# Tuning a nanobody against a Rhodococcus DUF3263 protein

The target is a DUF3263 domain-containing protein from Rhodococcus.

Target sequence: MHLKNRKSHVLADTNDRFDRQMLEFALRWHPYGGGSSRLIFEEFGMDAPTYFSKLARILDADRSITSEKTRAAIRGVCAVRLHR

Starting nanobody: QVQLQESGGGLVQAGGSLRLSCAASGRPVAGLIVGWYRQAPGKEREFVATIYLNGITNYADSVKGRFTISRDNAKNTVYLQMNSLKPEDTAVYYCAAADAFDDPELPYRASGYDYWGQGTQVTVSS

In silico complex, binder last:
């Protein structure tokens, strides 16, 4: 199934695209533990602590995920995976 | 390490209700994907229900509308409320937990879970 019927957004620069990919991955995987270390390395070339630390900072700066419940859930996954 | 302890099983008449508890220790249950499985004599262990980190729940078709999985983070416990029980629900019920899945189908498979309780017997009489 294609999901290309969503509304267009104003595109950001290359760094914002990578940040968006990290957010989309988090949206998909946060119910399932946020992604294994292997899957994160395969997708982003970084280890899990690096990914979740960066994801937490991106969540604070990027408000494109408007559901506060969802943002809190993803932040909770970051805390669990960072052993905080 | 995560340890899981089920309780609340017993003998109940058809149409009755039971509430199973799965108490977790070693780690906060809020960071675990928790499922309930059951196994009747001579049958394969089967999926009953899962609660995900974000609180979304899924159920086997055979229990939808009758069973409810829930989580109480303060008590570090997951519950299975079982209403309108039938003799076909007779089984040993197990809670299971995992830290993460890389496949959305793994929560429906017993092999996807890393930690298991020892089970609690539910017997539903006619």
């Amino acid at each position: 199934m294609h999901l290309k019927n969503r509304k267009s957004h104003v595109l950001a620069d290359t760094n914002d695209r990578f940040d968006r990919q990290m957010l989309e991955f988090a949206l998909r995987w946060h119910p399932y533990g946020g992604g294994s270390s292997r899957l994160i390395f395969e997708e982003f070339g970084m280890d899990a602590p690096t990914y979740f630390s960066k994801l937490a900072r991106i969540l604070d700066a990027d408000r494109s995920i408007t559901s506060e419940k969802t943002r809190a859930a993803i932040r909770g996954v970051c805390a669990v995976r960072l052993h905080r | 390490q995560v340890q899981l302890q089920e309780s609340g099983g017993g003998l109940v008449q058809a149409g009755g209700s039971l509430r199973l508890s799965c108490a977790a220790s070693g780690r906060p249950v809020a960071g675990l994907i928790v499922g309930w499985y059951r196994q009747a004599p001579g049958k394969e262990r089967e999926f009953v229900a899962t609660i995900y980190l974000n609180g979304i729940t899924n159920y086997a078709d055979s229990v939808k509308g009758r069973f409810t999985i829930s989580r109480d983070n303060a008590k570090n416990t997951v519950y299975l409320q079982m209403n309108s029980l039938k003799p076909e629900d007779t089984a040993v019920y197990y809670c299971a937990a995992a830290d993460a899945f890389d496949d959305p189908e793994l929560p429906y498979r017993a092999s996807g879970y890393d930690y298991w309780g020892q089970g609690t017997q539910v017997t539903v009489s006619s």

The site centers on the target loop Pro31, Tyr32, Gly33, Gly35 and Ser36, bordered by helices. Numbering is sequential along each chain, without an antibody scheme. Every structure and binding effect described here is a computational prediction, not a measurement.

Each design mutates the best nanobody so far, called the reference, and replaces it only if favored.

## Leucine in place of Tyr52, aspartate in place of Asn54

Q: In CDR2, Tyr52 rests on target Pro31 and Tyr32, and Asn54 on target His30 and Pro31. What do these mutations bring?

A: A predicted gain, and both carry forward. Leu52 keeps both partners, Asp54 touches only Pro31, and binder Phe101 stops packing against Tyr32. Leucine may fit the loop more easily, but the contacts do not explain the gain.

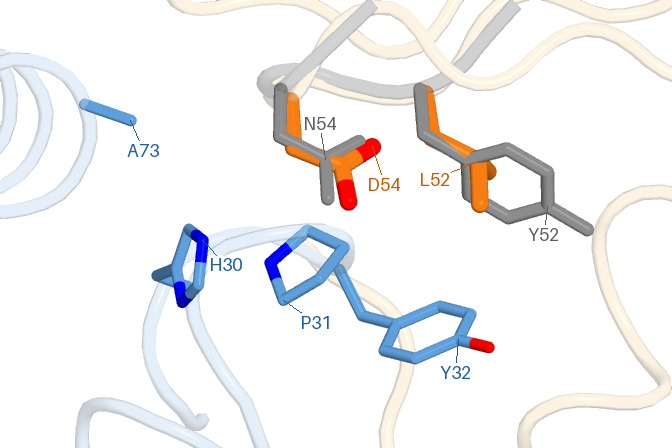
Leucine in place of Tyr52 and aspartate in place of Asn54 near target His30, Pro31 and Tyr32, with old side chains gray, new ones orange and target residues blue. These views use one predicted model apiece and draw its polar contacts as dashes; the discussion ignores those that don't recur across predictions.

## Tryptophan in place of Ile33, isoleucine in place of Pro107

Q: Ile33 in CDR1 and Pro107 in CDR3 both touch target Tyr32. How do larger side chains fare?

A: The calculation strongly disfavors them and cannot place the nanobody reliably. Tryptophan may crowd the tyrosine, though neither mutation is isolated.

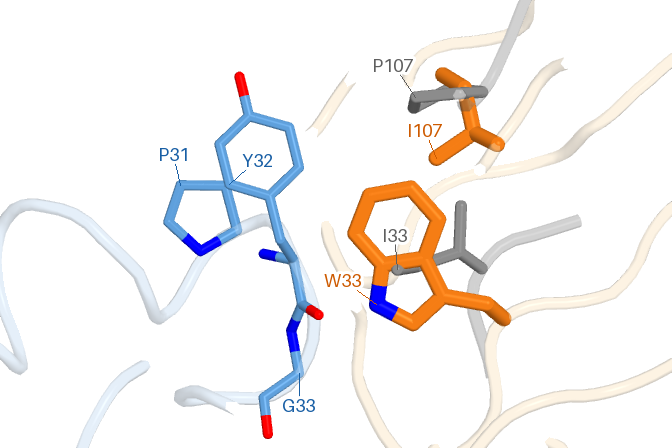
Tryptophan in place of Ile33 and isoleucine in place of Pro107, near target Tyr32.

## Tyrosine in place of Leu52, methionine in place of Asp54

Q: Both old residues touch target Pro31, and Leu52 also meets Tyr32. What follows?

A: A large predicted loss, with no dependable binding geometry. The starting nanobody accommodates Tyr52, so suspicion falls on methionine or the combination.

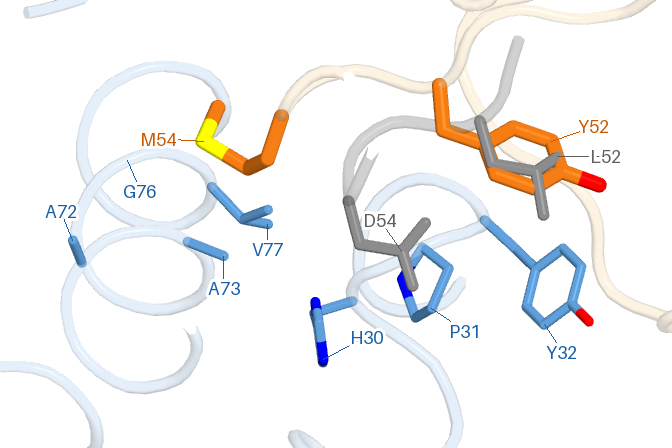
Tyrosine in place of Leu52 and methionine in place of Asp54, near target Pro31 and Tyr32.

## Histidine in place of Leu52, threonine in place of Asp99

Q: Leu52 covers target Pro31 and Tyr32, while Asp99 in CDR3 grazes Tyr32 and Gly33. How does this pair compare?

A: It is disfavored, and its placement is uncertain. Polar histidine may suit those two rings less than leucine does.

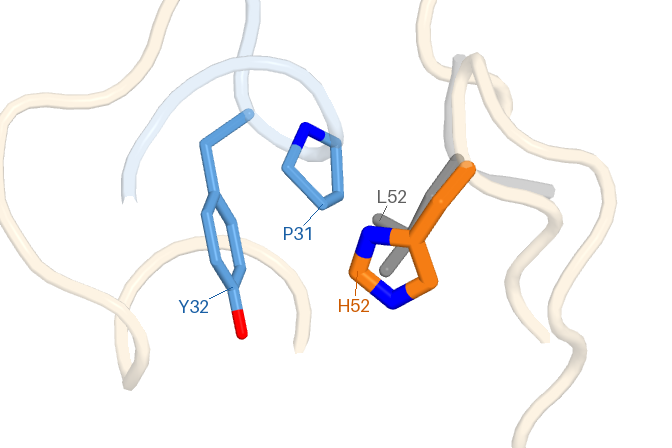
Histidine in place of Leu52, near target Pro31 and Tyr32.

## Threonine in place of Leu53, glycine in place of Ala100

Q: Leu53 in CDR2 lies against target Pro31 and Gly33, with a backbone hydrogen bond to Pro31. Ala100 in CDR3 touches Gly33. What does shrinking both do?

A: It gives a predicted loss and no trustworthy complex. Less nonpolar surface and a floppier CDR3 are plausible causes.

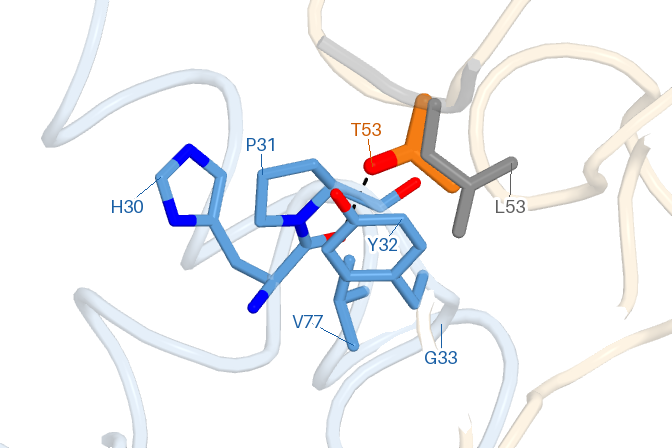
Threonine in place of Leu53, near target Pro31 and Gly33.

## Arginine in place of Ala30, isoleucine in place of Pro107

Q: Ala30 in CDR1 makes no lasting contact, and Pro107 touches target Tyr32. Which way does this design go?

A: The calculation favors it, making it the reference. Arg30 brushes target Gly76, Val80 and Arg84, and Ile107 keeps the Tyr32 contact, which leaves the gain unexplained. Since Ile107 is tolerated, Trp33 probably caused the earlier loss.

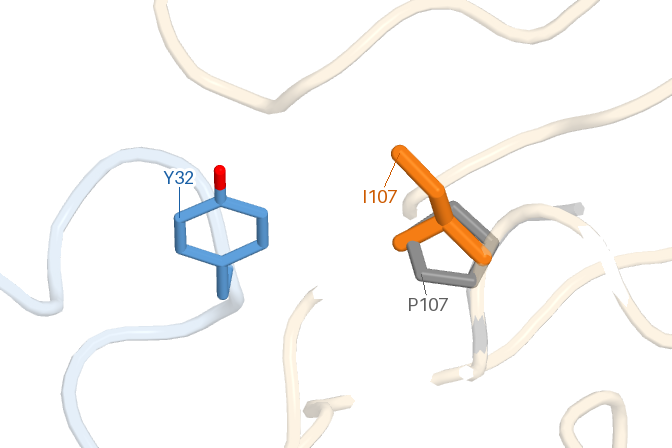
Isoleucine in place of Pro107, near target Tyr32.

## Asparagine in place of Asp54, threonine in place of Ala100

Q: In this reference, Asp54 touches target His30 and Pro31, and Ala100 touches Gly33. What is the effect?

A: A large predicted gain, and both mutations stay. Asn54 touches only Pro31, Thr100 spans target Gly33, Gly35 and Ser36, and binder Phe101 packs against Tyr32 again. Glycines leave the target backbone exposed, and threonine's short branch probably covers it better than alanine can.

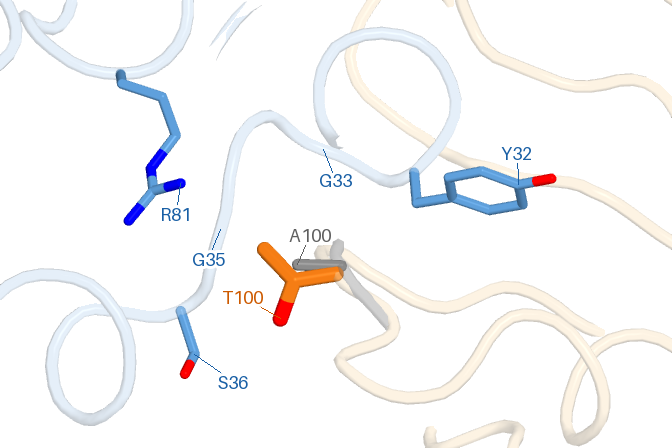
Threonine in place of Ala100, near target Gly33, Gly35 and Ser36.

## Phenylalanine in place of Asn54, leucine in place of Phe101

Q: Asn54 touches target Pro31, while Phe101 in CDR3 holds Tyr32 by packing and a backbone hydrogen bond. What happens?

A: The design is disfavored. Leu101 keeps both interactions, and Phe54 moves to target His30, Ala73 and Val77. Binder Ile56 gains Pro31 while Leu53 loses Gly33, suggesting an unhelpful shift of CDR2.

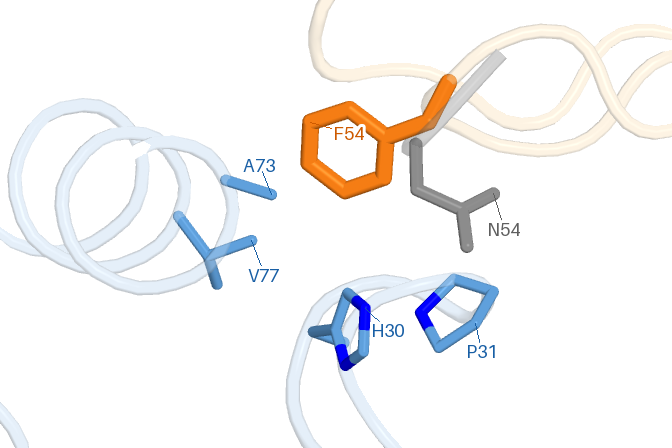
Phenylalanine in place of Asn54, near target His30, Ala73 and Val77.

## Phenylalanine in place of Leu53, isoleucine in place of Asp99

Q: Leu53 sits on target Pro31 and Gly33, and Asp99 skims Tyr32 and Gly33. What does more hydrophobic surface yield?

A: A predicted loss. Phe53 adds target Val77, Ile99 stays peripheral, and binder Phe101 loses its Tyr32 packing. The larger ring may alter how the nanobody sits.

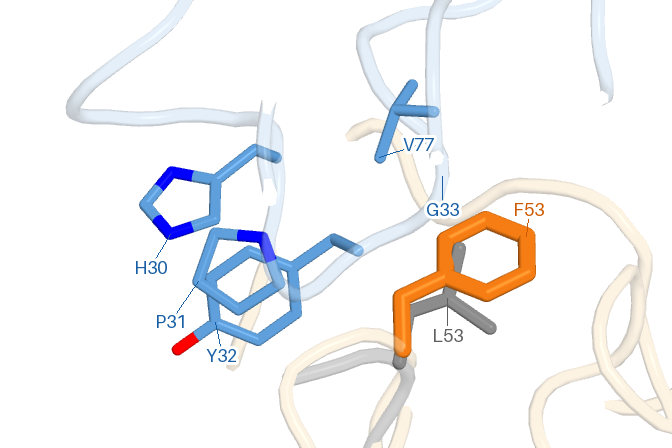
Phenylalanine in place of Leu53, near target Pro31, Gly33 and Val77.

## Tyrosine in place of Arg30, aspartate in place of Thr100

Q: Arg30 brushes target Val80 and Arg84, while Thr100 covers Gly33, Gly35 and Ser36. How do their replacements fare?

A: They are disfavored. Tyr30 meets Val80, Asp100 forms a salt bridge with Arg84, and binder Asp99 and like-charged Arg27 approach that arginine too. Position 100 leaves Gly35 and Ser36, binder Asp102 loses its bond to the Ser36 backbone, and Phe101 its Tyr32 packing. These losses may outweigh the bridge.

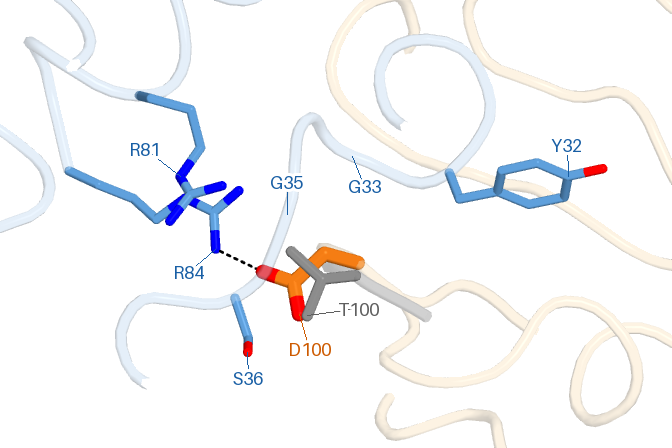
Aspartate in place of Thr100, near target Gly33, Ser36 and Arg84.

## Tryptophan in place of Leu53, valine in place of Pro104

Q: Leu53 contacts target Pro31 and Gly33, and Pro104 in CDR3 nestles against target Trp29 and Tyr32. What is the verdict?

A: The predicted loss is large. Trp53 adds target Val77 and Val80, Val104 keeps both partners, and binder Phe101 loses its Tyr32 packing. Bulk at 53 or the loss of proline's rigidity could be responsible.

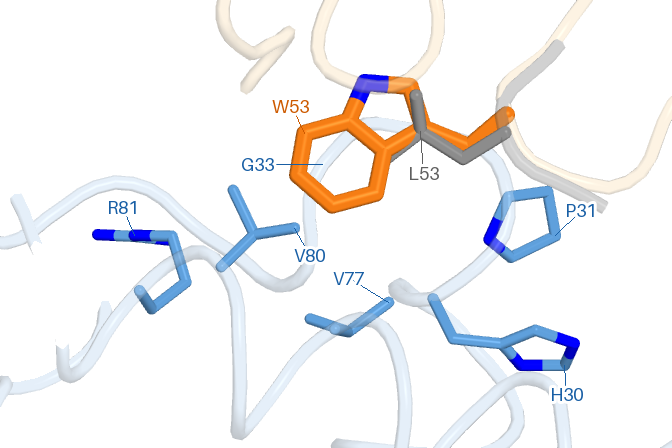
Tryptophan in place of Leu53, near target Pro31, Val77 and Val80.

## Isoleucine in place of Leu52, asparagine in place of Pro104

Q: Leu52 meets target Pro31 and Tyr32, and Pro104 meets Trp29 and Tyr32. What do these mutations do?

A: Together they are heavily disfavored. Ile52 keeps its partners, while Asn104 trades Trp29 for a hydrogen bond to target Arg28. Binder Leu53 and Phe101 lose packing against Gly33 and Tyr32, respectively. A polar bond may be poor compensation for proline's fit against aromatic rings.

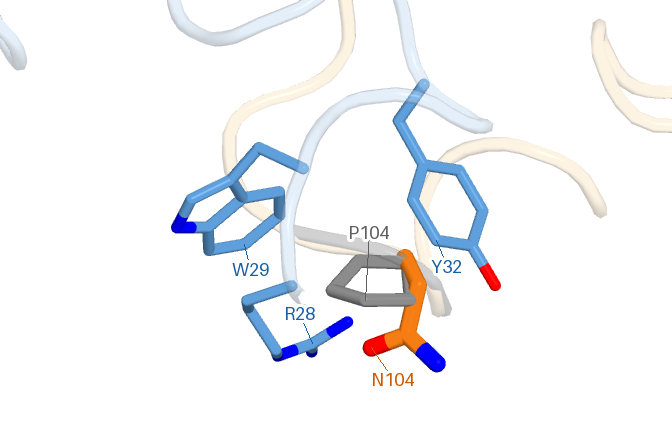
Asparagine in place of Pro104, near target Arg28, Trp29 and Tyr32.

## Aspartate in place of Asn54, proline in place of Ile107

Q: Asn54 touches target Pro31, and Ile107 touches Tyr32. What comes of restoring these earlier residues?

A: The prediction is essentially unchanged, as are the contacts, and the reference stays. Unless the mutations cancel out, this points to Thr100 and Arg30 as the sources of the earlier gains.

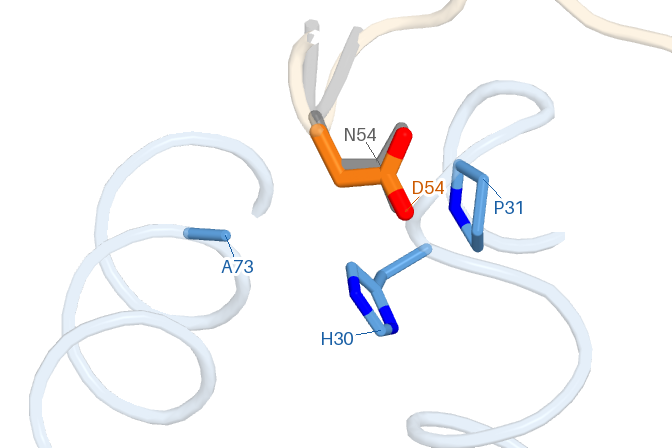
Aspartate in place of Asn54, near target His30 and Pro31.

## Glutamate in place of Thr100, glutamine in place of Ile107

Q: Thr100 covers target Gly33, Gly35 and Ser36, and Ile107 leans on Tyr32. How do long polar side chains compare?

A: They come out about level, so the reference stands. Gln107 only grazes Tyr32. Glu100 keeps Gly33 and Ser36 and forms a salt bridge with target Arg84, which also packs and hydrogen-bonds with binder Asp99 but nears like-charged Arg27. Glutamate's length may let it reach Arg84 without leaving Ser36, unlike aspartate.

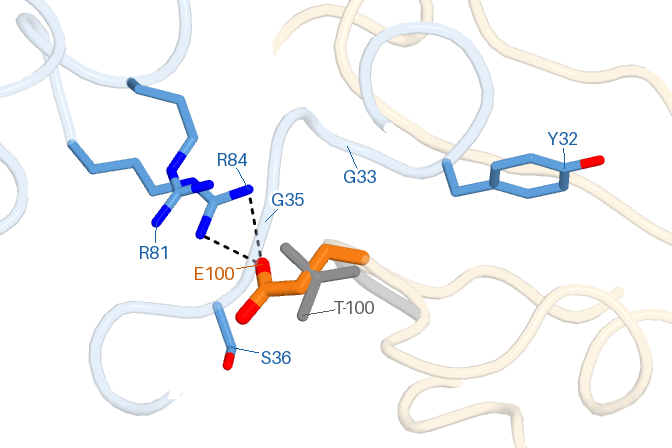
Glutamate in place of Thr100, near target Gly33, Ser36 and Arg84.

## Glutamine in place of Arg30, isoleucine in place of Leu53

Q: Arg30 skims target Val80 and Arg84, and Leu53 rests on Pro31 and Gly33. What results?

A: A predicted loss. Gln30 has no stable partner, while Ile53 retains leucine's contacts. Arginine's reach or leucine's shape may matter, but the contacts cannot settle which.

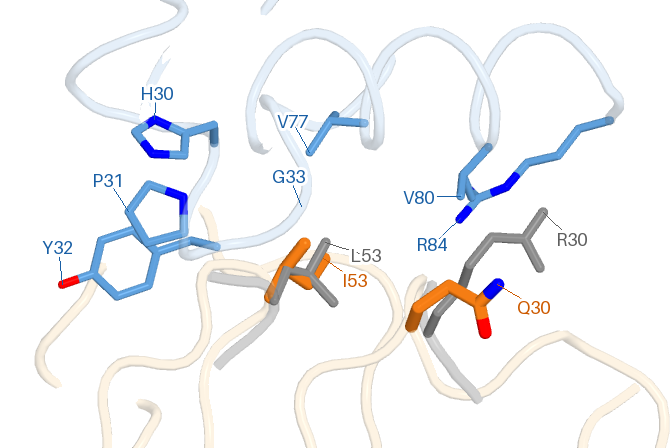
Glutamine in place of Arg30 and isoleucine in place of Leu53, near target Pro31, Val80 and Arg84.

## Isoleucine in place of Leu52, tryptophan in place of Ile107

Q: Both old residues touch target Tyr32, and Leu52 also touches Pro31. How does the calculation respond?

A: It strongly disfavors the design and finds no reliable arrangement. Tryptophan may crowd Tyr32, although Ile52 now appears in two large losses and is also suspect.

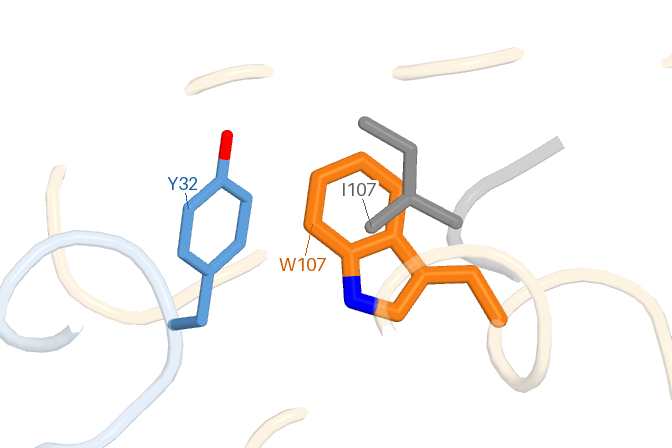
Tryptophan in place of Ile107, near target Tyr32.

## Tryptophan in place of Arg30, isoleucine in place of Asp102

Q: Arg30 grazes target Val80 and Arg84. Asp102 in CDR3 hydrogen-bonds to target Ser36, pairs with Arg38 and touches Leu39. What do hydrophobic replacements give?

A: A large predicted loss. Trp30 settles on target Gly76 and Val80, but Ile102 merely brushes Trp29 and Ser36, and binder Thr100 and Phe101 lose packing. The likely cost is the carboxylate, whose hydrogen bonds and salt bridge isoleucine cannot make.

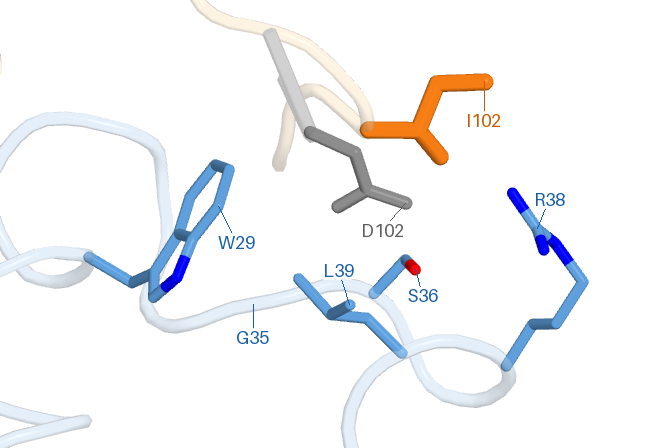
Isoleucine in place of Asp102, near target Ser36, Arg38 and Leu39.

## Tryptophan in place of both Phe101 and Pro104

Q: Both residues lie against target Tyr32, and Pro104 also meets Trp29. What do two indole rings do here?

A: They are sharply disfavored, leaving the complex unresolved. There may be too little room beside the target's own rings.

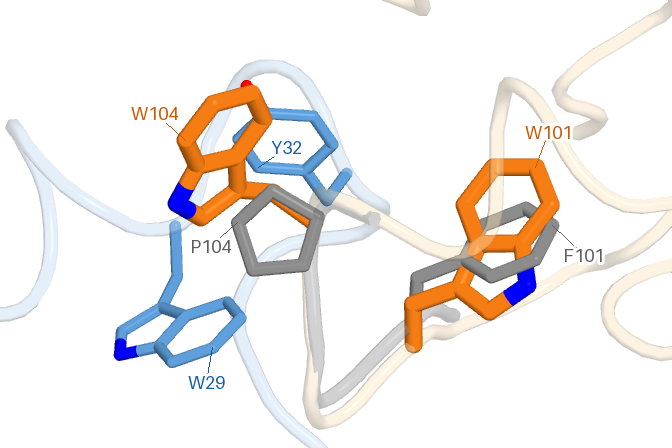
Tryptophan in place of Phe101 and Pro104, near target Trp29 and Tyr32.

## Tryptophan in place of Asp102, phenylalanine in place of Pro104

Q: Asp102 engages target Ser36, Arg38 and Leu39, and Pro104 engages Trp29 and Tyr32. Where does this design land?

A: At a large predicted loss, with no credible docking. Removing the polar bonds while adding bulk probably disrupts the fit of CDR3.

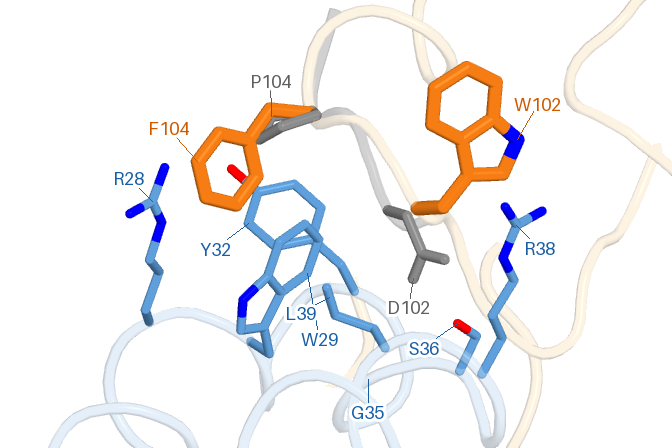
Tryptophan in place of Asp102 and phenylalanine in place of Pro104, near target Trp29, Ser36 and Arg38.

## What this target wants

The best design, strongly favored over the start, carries arginine in place of Ala30, leucine in place of Tyr52, threonine in place of Ala100 and isoleucine in place of Pro107.

Final sequence: QVQLQESGGGLVQAGGSLRLSCAASGRPVRGLIVGWYRQAPGKEREFVATILLNGITNYADSVKGRFTISRDNAKNTVYLQMNSLKPEDTAVYYCAAADTFDDPELIYRASGYDYWGQGTQVTVSS

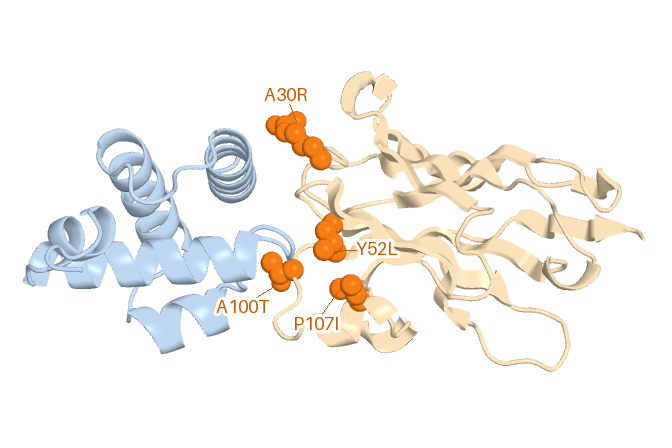
The final complex, target pale blue and nanobody pale orange, with side chains that differ from the start as orange spheres.

The predictions favor a close fit around target Pro31 and Tyr32. Binder Leu53 and Phe101 supply backbone hydrogen bonds, and together with Ile33, Leu52, Pro104 and Ile107 they provide nonpolar packing. They also favor threonine at binder position 100 over the glycine-rich stretch, and aspartate at 102 facing target Ser36 and Arg38.

Mutations come in pairs here, so individual preferences are inferences. Arginine seems useful at binder position 30, while aspartate at 54, glutamate at 100 and proline or glutamine at 107 appear tolerated. The calculation disfavors every design that replaces Leu52, Leu53, Phe101, Asp102 or Pro104, and every one that introduces an aromatic residue, even when the ring reaches more of the target.